Q: The target is a YdhG-like domain-containing protein from Pseudomonadota: MTAHDERVDAYIERAAPFARPLLRQLRRDLHAASPALDESIRWGMPAFLHDGRIVAMLAAFKQHASLTLWRAGDNAARREGEGMGQFGRLTTLAELPNAATIAARVREAIARIAGGVPTPPRNREIRPEAVVPDELRAALDAHPAAAATFASFPPGQRREYVDWITEAKRDDTRARRLAQAIEWLAEGKTRNWKHERR

The starting nanobody, numbered sequentially along its chain, is: EVQLQESGGGLVQAGGSLRLSCAASGSLSEDHFMGWYRQAPGKQREVVAVITYRGYAYYVDSVKGRFTISRDNAKNTVYLQMNSLKPEDTAVYYCNVGEYDDGGYEEWGKGTLVTVSS

A model of the two together, with the target as the first chain:
Amino acid sequence: MTAHDERVDAYIERAAPFARPLLRQLRRDLHAASPALDESIRWGMPAFLHDGRIVAMLAAFKQHASLTLWRAGDNAARREGEGMGQFGRLTTLAELPNAATIAARVREAIARIAGGVPTPPRNREIRPEAVVPDELRAALDAHPAAAATFASFPPGQRREYVDWITEAKRDDTRARRLAQAIEWLAEGKTRNWKHERR
Amino acid sequence: EVQLQESGGGLVQAGGSLRLSCAASGSLSEDHFMGWYRQAPGKQREVVAVITYRGYAYYVDSVKGRFTISRDNAKNTVYLQMNSLKPEDTAVYYCNVGEYDDGGYEEWGKGTLVTVSS
């Protein structure tokens, strides 16, 4: 069993009372599925990692909780139903996926990682909250719909917005990009939504 | 071609308020930002606030909570409500229309002087 991260403890303690037992049960089931999982905080939410790759995330909202299980090597946006709220809005213990379901998904993700799926070395980035610039984080905090969209994206789509903001050399260009980013995120759009056929 | 006319500048005591207006002639698209910049004596012109066509605004830290940008697309007009004015807000204020990318379309007004005395 990997040591618990105190930041995940704090997150659960700050959650609404209904969500605390849900998050604790899911946390237990994730570690039971793989004792080698590391805990972290990514985008303000508990994340569970194998070899630095996210395999699961937990979140608590005012009226529900969510569990996201990611499969290694599956970065297609079309899989968002499976990765973003695939178990729906969780409000009671009875609504949780059972431990066997969680274990199967976690082991599948780990097996794909261990199977040598070529992922560029991500070793350079072990700073989950340091990816989002302070200016963007402050803007997202002021705009809940935009923040929800941003949090729902795969890491690559989040990085596209972050890079666009940080590439701005002039303060006025950055201000315009920040305002535009919030508008597009509030509308559910990716950074490259006009050119999404690559 | 878009032309910009600012109004509303003047002399005001510290702690006071002013409202700047800028009307744009010609057609603006949904890709055009409107914004306010200022240039204090001896300094470079700096962005103050920008607003998207759909009303999403960004403010520089020095004016957050004190200034409010808004736009009326039916009138092609952008406003800057300036409250709790300080002497360091003294500057020529310029209206701007632009795009979000560097080197894109840009037009400037002639500026309106705001003087804040203690």

A: All structures and binding outcomes here are computed rather than measured.

Q: What happens to predicted binding with the nanobody mutations F33E and D102H?

A: It gets far weaker. In CDR1, F33 lies against target R176 and Q180, while D102 in CDR3 hydrogen-bonds to target T173. With both replaced, no reliable binding arrangement emerges, and neither mutation can be blamed alone. The starting design remains the current lead.

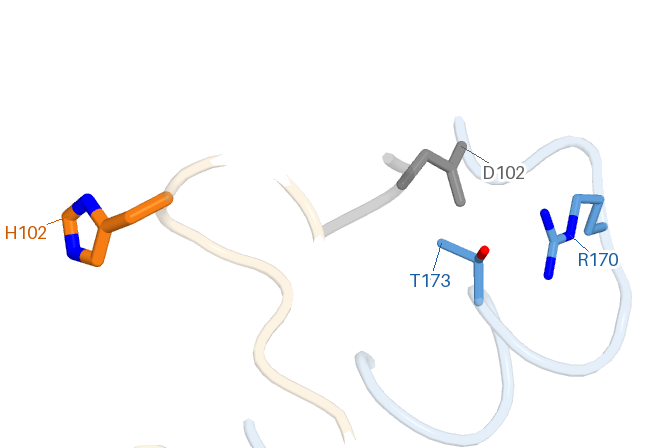
D102H overlaid on the earlier pose near target R170 and T173, with the old side chain gray, the new one orange and target residues blue. These views use one predicted model apiece and draw its polar contacts as dashes; only those that persist from model to model count as bonds in the text.

Q: Is E99D, in CDR3, bad news for predicted binding?

A: Neither good nor bad, so it is not kept. Both residues hydrogen-bond to target R176 through the backbone, which probably explains why a shorter side chain matters little.

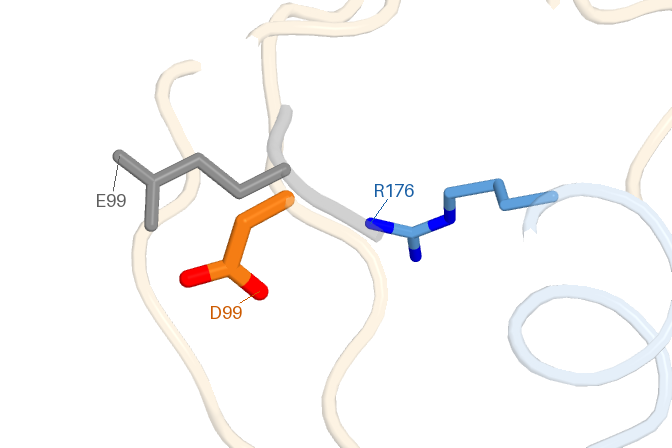
E99D beside target R176.

Q: Does F33L loosen the modelled hold on the target?

A: No, the hold becomes far firmer. Leucine stays against target R176 but gives up Q180, while binder R54 and Y56 gain contacts with target E187 and H143, respectively. A smaller nonpolar side chain may let neighbouring CDR2 settle better. This becomes the current lead.

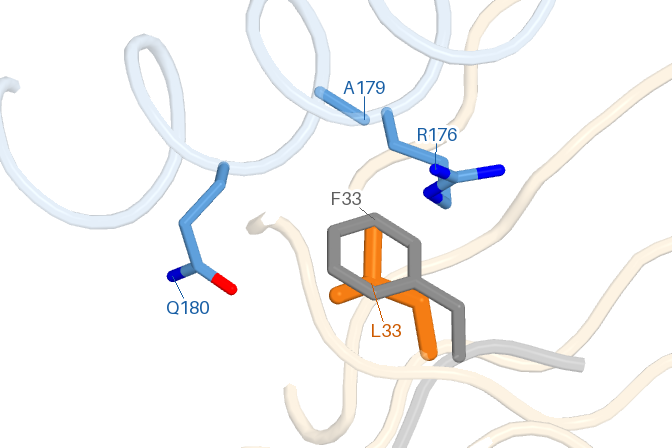
F33L with target R176, A179 and Q180.

Q: Does L33Y sacrifice predicted binding strength?

A: Yes, heavily, and no dependable pose is found. A bulky ring with a hydroxyl may not fit where leucine meets target R176. L33 stays.

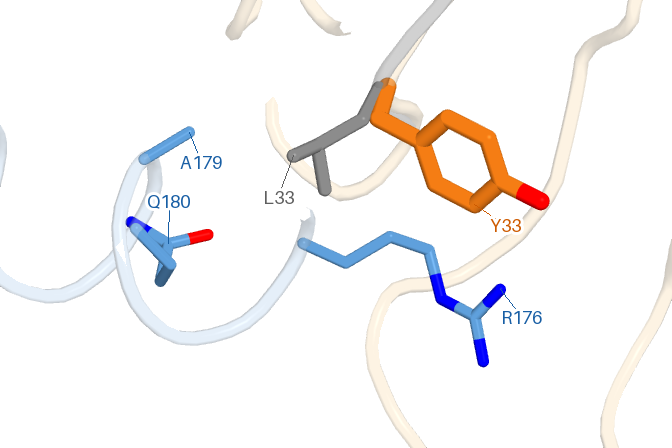
L33Y with target R176, A179 and Q180.

Q: What happens to computed binding with Y56L, in CDR2?

A: It gets far weaker. The tyrosine spans target H143, I182, E183 and A186, whereas the leucine variant has no convincing placement. This patch seems to need the ring's broad face, so Y56 stays.

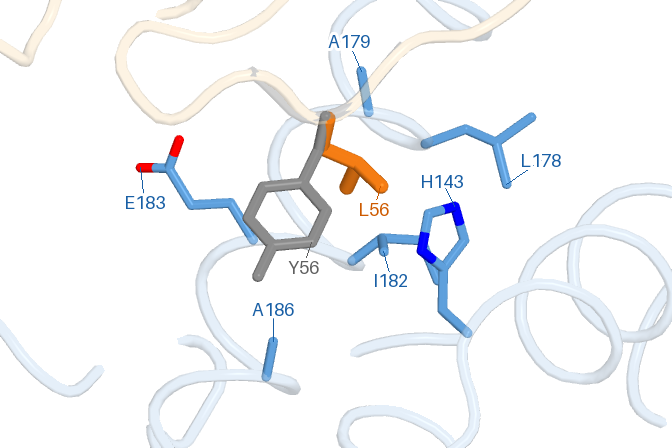
Y56L overlaid on the earlier pose among target H143, I182, E183 and A186.

Q: Are T52V and R54S together bad news for predicted binding?

A: Yes, very bad, and the pose becomes uncertain. In CDR2, T52 hydrogen-bonds to target E183, and R54 forms salt bridges with E183 and E187. Removing both hydroxyl and positive charge plausibly leaves these acids without partners, though the two effects cannot be separated. Neither mutation is kept.

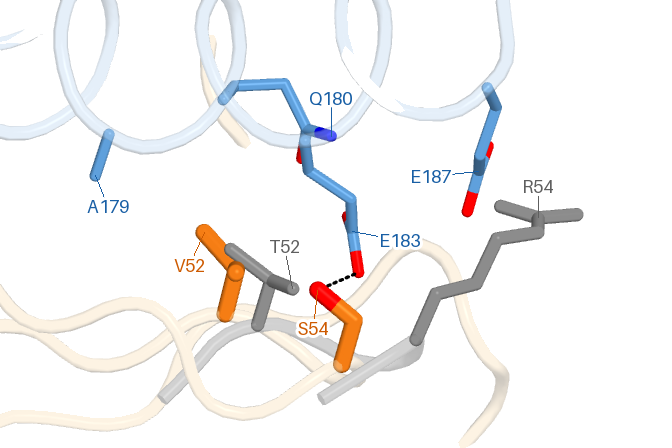
T52V and R54S near target A179, Q180, E183 and E187.

Q: Does Y53F reduce the predicted hold?

A: No, it is about the same. Either CDR2 ring only grazes target E183, so the hydroxyl appears to contribute little. The current lead keeps Y53.

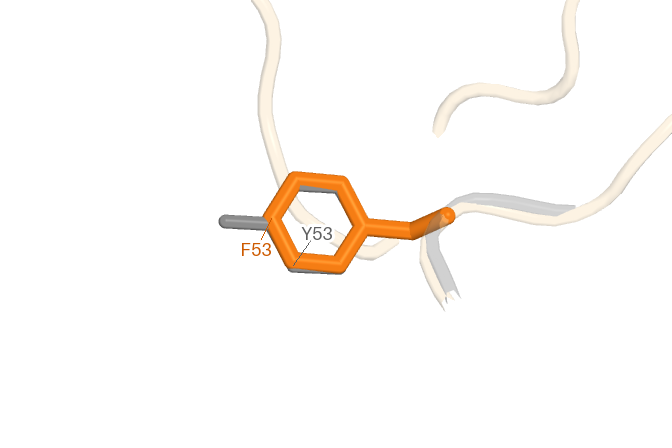
Y53F, with the old binder overlaid on the new pose and no target residue close enough to draw.

Q: Do R54K and E99H sacrifice modelled binding strength?

A: No, strength improves, and both enter the current lead. Lysine keeps the salt bridge to target E187, loses the one to E183 and sits near the like-charged target K189. Histidine preserves the backbone bond to target R176. Binder T52, Y58 and Y100 gain contacts with target Q180, A179 and R177, respectively. These may explain the improvement, but neither mutation earns sole credit.

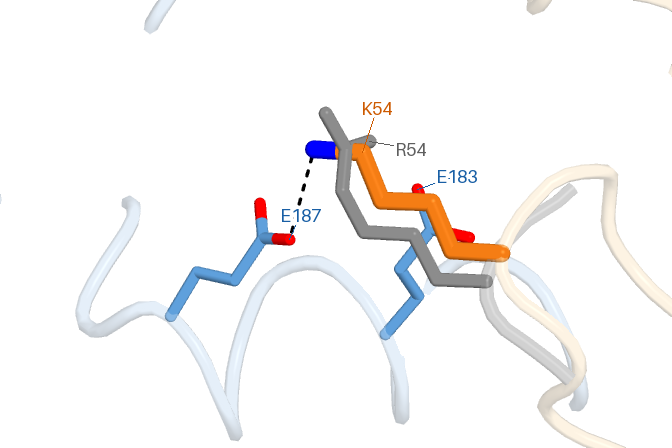
R54K beside target E183 and E187.

Q: What happens to predicted binding with N96R and D101N, both in CDR3?

A: It gets far weaker. Originally, N96 hydrogen-bonds to target R176, and D101 lightly brushes target W164 and R177. Neither replacement makes a lasting contact, the pose shifts, and binder Y37 also loses its bond to R176. A new arginine might repel R176, but this step cannot isolate that. Both are dropped.

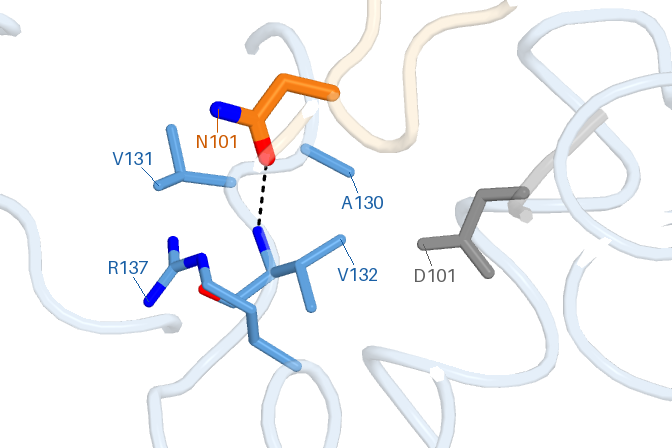
D101N near target A130, V131, V132 and R137, with the old binder overlaid on the new pose.

Q: Is A57P bad news for computed binding?

A: No, it is good news, and it joins the current lead. Both residues only skim target H143 and A179, so contacts do not explain the gain. Proline restricts the backbone and might steady CDR2 between binder Y56 and Y58.

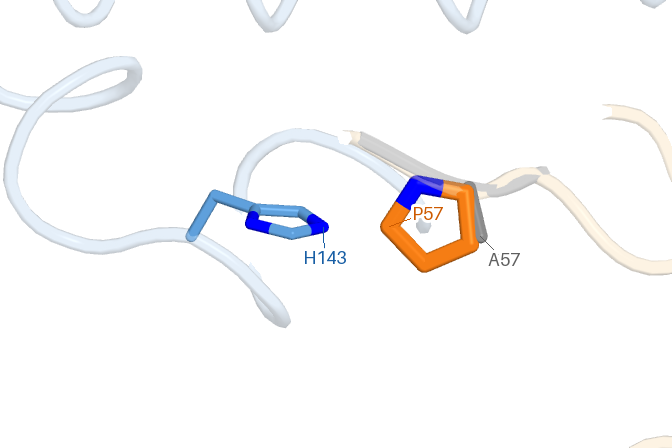
A57P near target H143.

Q: Do V50L and G98M reduce the modelled hold?

A: Yes, it is reduced. In CDR2, leucine meets target A175 and R176 just as valine does, and the CDR3 methionine rests against R176, which glycine hardly reaches. Binder D102 gains a salt bridge to R176, but binder Y37 loses its hydrogen bond there, and binder V47 and T52 lose some packing. The combined bulk may crowd the site. Neither is kept.

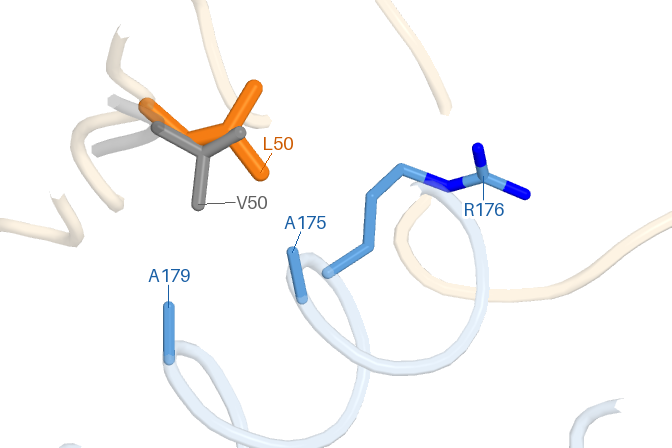
V50L with target A175, R176 and A179.

Q: Does Y100G sacrifice predicted binding strength?

A: Yes. This CDR3 tyrosine nestles against target W164, R176, Q180 and W184 and hydrogen-bonds to K194. Glycine has no side chain to cover that partly aromatic surface. Binder D101 and D102 also lose their bonds to target R177 and T173, suggesting that the ring anchors the loop. Y100 stays.

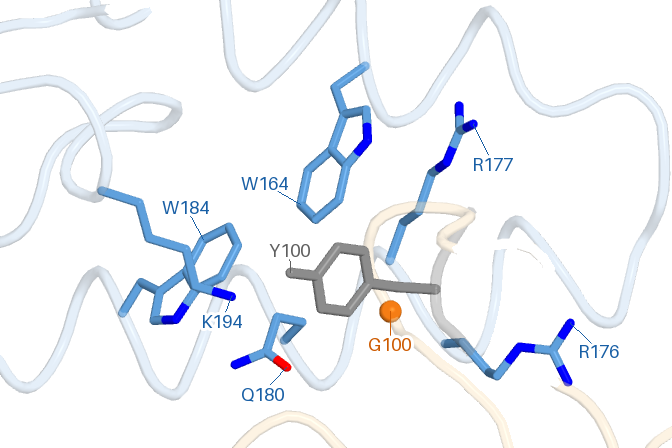
Y100G among target W164, R176, R177, Q180, W184 and K194.

Q: What happens to modelled binding with N96V?

A: It gets far weaker. Valine cannot reproduce asparagine's hydrogen bond to target R176 and finds no stable contact, while binder Y100 also loses its packing on R176. As arginine cannot accept that bond either, a side-chain acceptor seems important here. N96 stays.

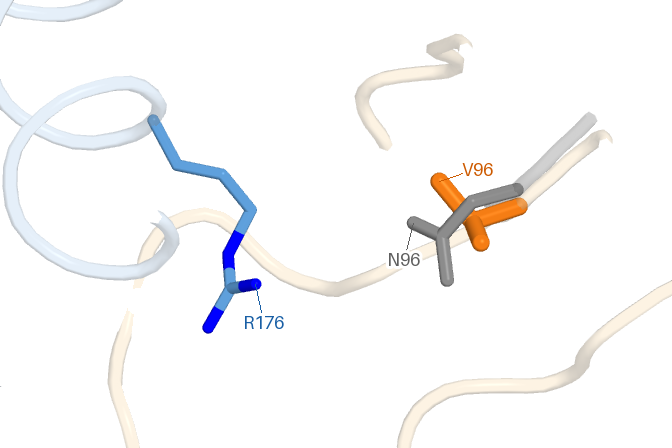
N96V beside target R176.

Q: Is L33Y bad news for predicted binding when made on the current lead?

A: Yes, very bad again. Tyrosine does lie against target R176, but binder N96 and H99 lose their hydrogen bonds to that arginine, and binder Y100 loses its packing there. The larger ring probably disturbs this network, so L33 stays.

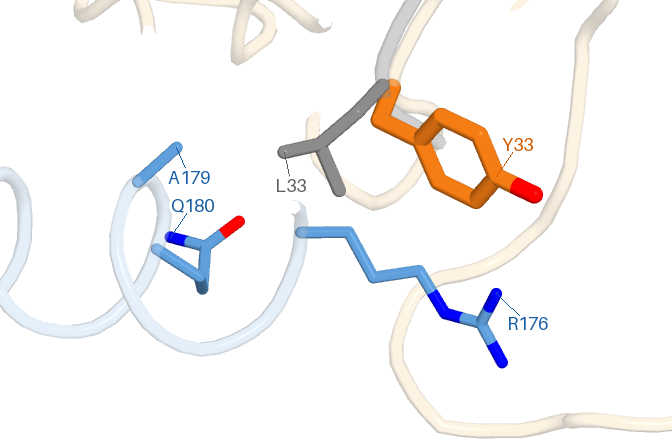
L33Y near target R176, A179 and Q180.

Q: Does T52S reduce the computed hold?

A: No, it is essentially unaffected. Serine loses contact with target Q180 but still meets A179 and hydrogen-bonds to E183, suggesting that the hydroxyl matters more than the methyl. The current lead keeps T52.

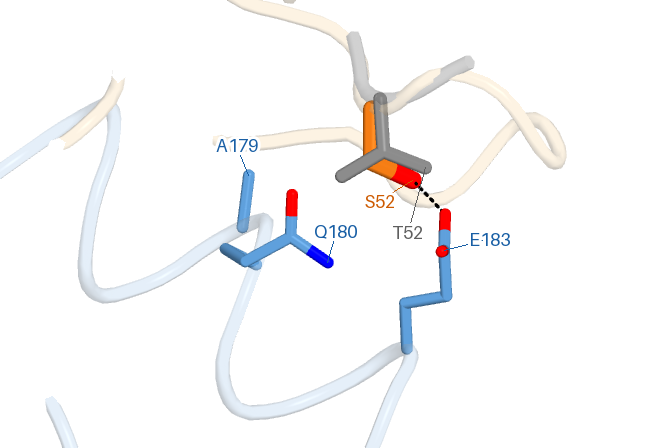
T52S with target A179, Q180 and E183.

Q: Which design comes out best overall?

A: The one carrying F33L, R54K, A57P and E99H, predicted to bind far better than the start, with a confidently modelled interface: EVQLQESGGGLVQAGGSLRLSCAASGSLSEDHLMGWYRQAPGKQREVVAVITYKGYPYYVDSVKGRFTISRDNAKNTVYLQMNSLKPEDTAVYYCNVGHYDDGGYEEWGKGTLVTVSS

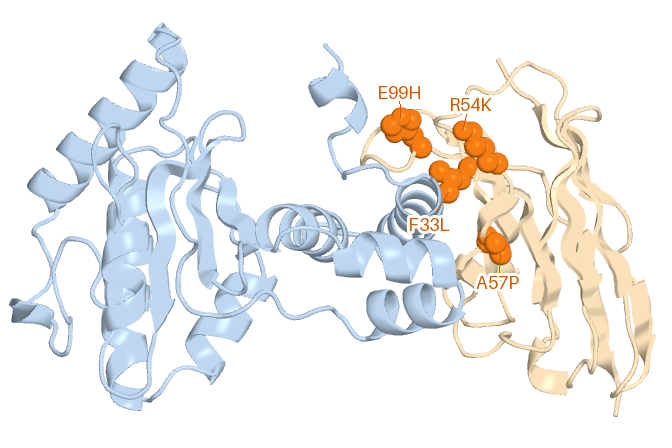
The final complex, with the target pale blue, the binder pale orange and side chains that differ from the start as orange spheres.

Q: What does this target want from a binder?

A: The predictions favor an intact network around target R176, within the helix that carries most of the interface. That means a compact nonpolar leucine at binder position 33 and a hydrogen-bond acceptor at 96, supported by framework Y37 and a salt bridge from binder E106. Position 99 bonds through its backbone and appears more tolerant.

They also favor aromatic rings at binder 56 and 100, covering the target's I182 and A186 patch and its W164 and W184 patch. Target E183 and E187 appear suited by a small hydroxyl side chain at binder 52 and a positive charge at 54, with proline helping at 57.

On the binder, the predictions argue against tyrosine at 33, losing either ring at 56 or 100, replacing N96 with a non-acceptor, stripping the polar groups from 52 and 54 together, and enlarging 50 and 98 together.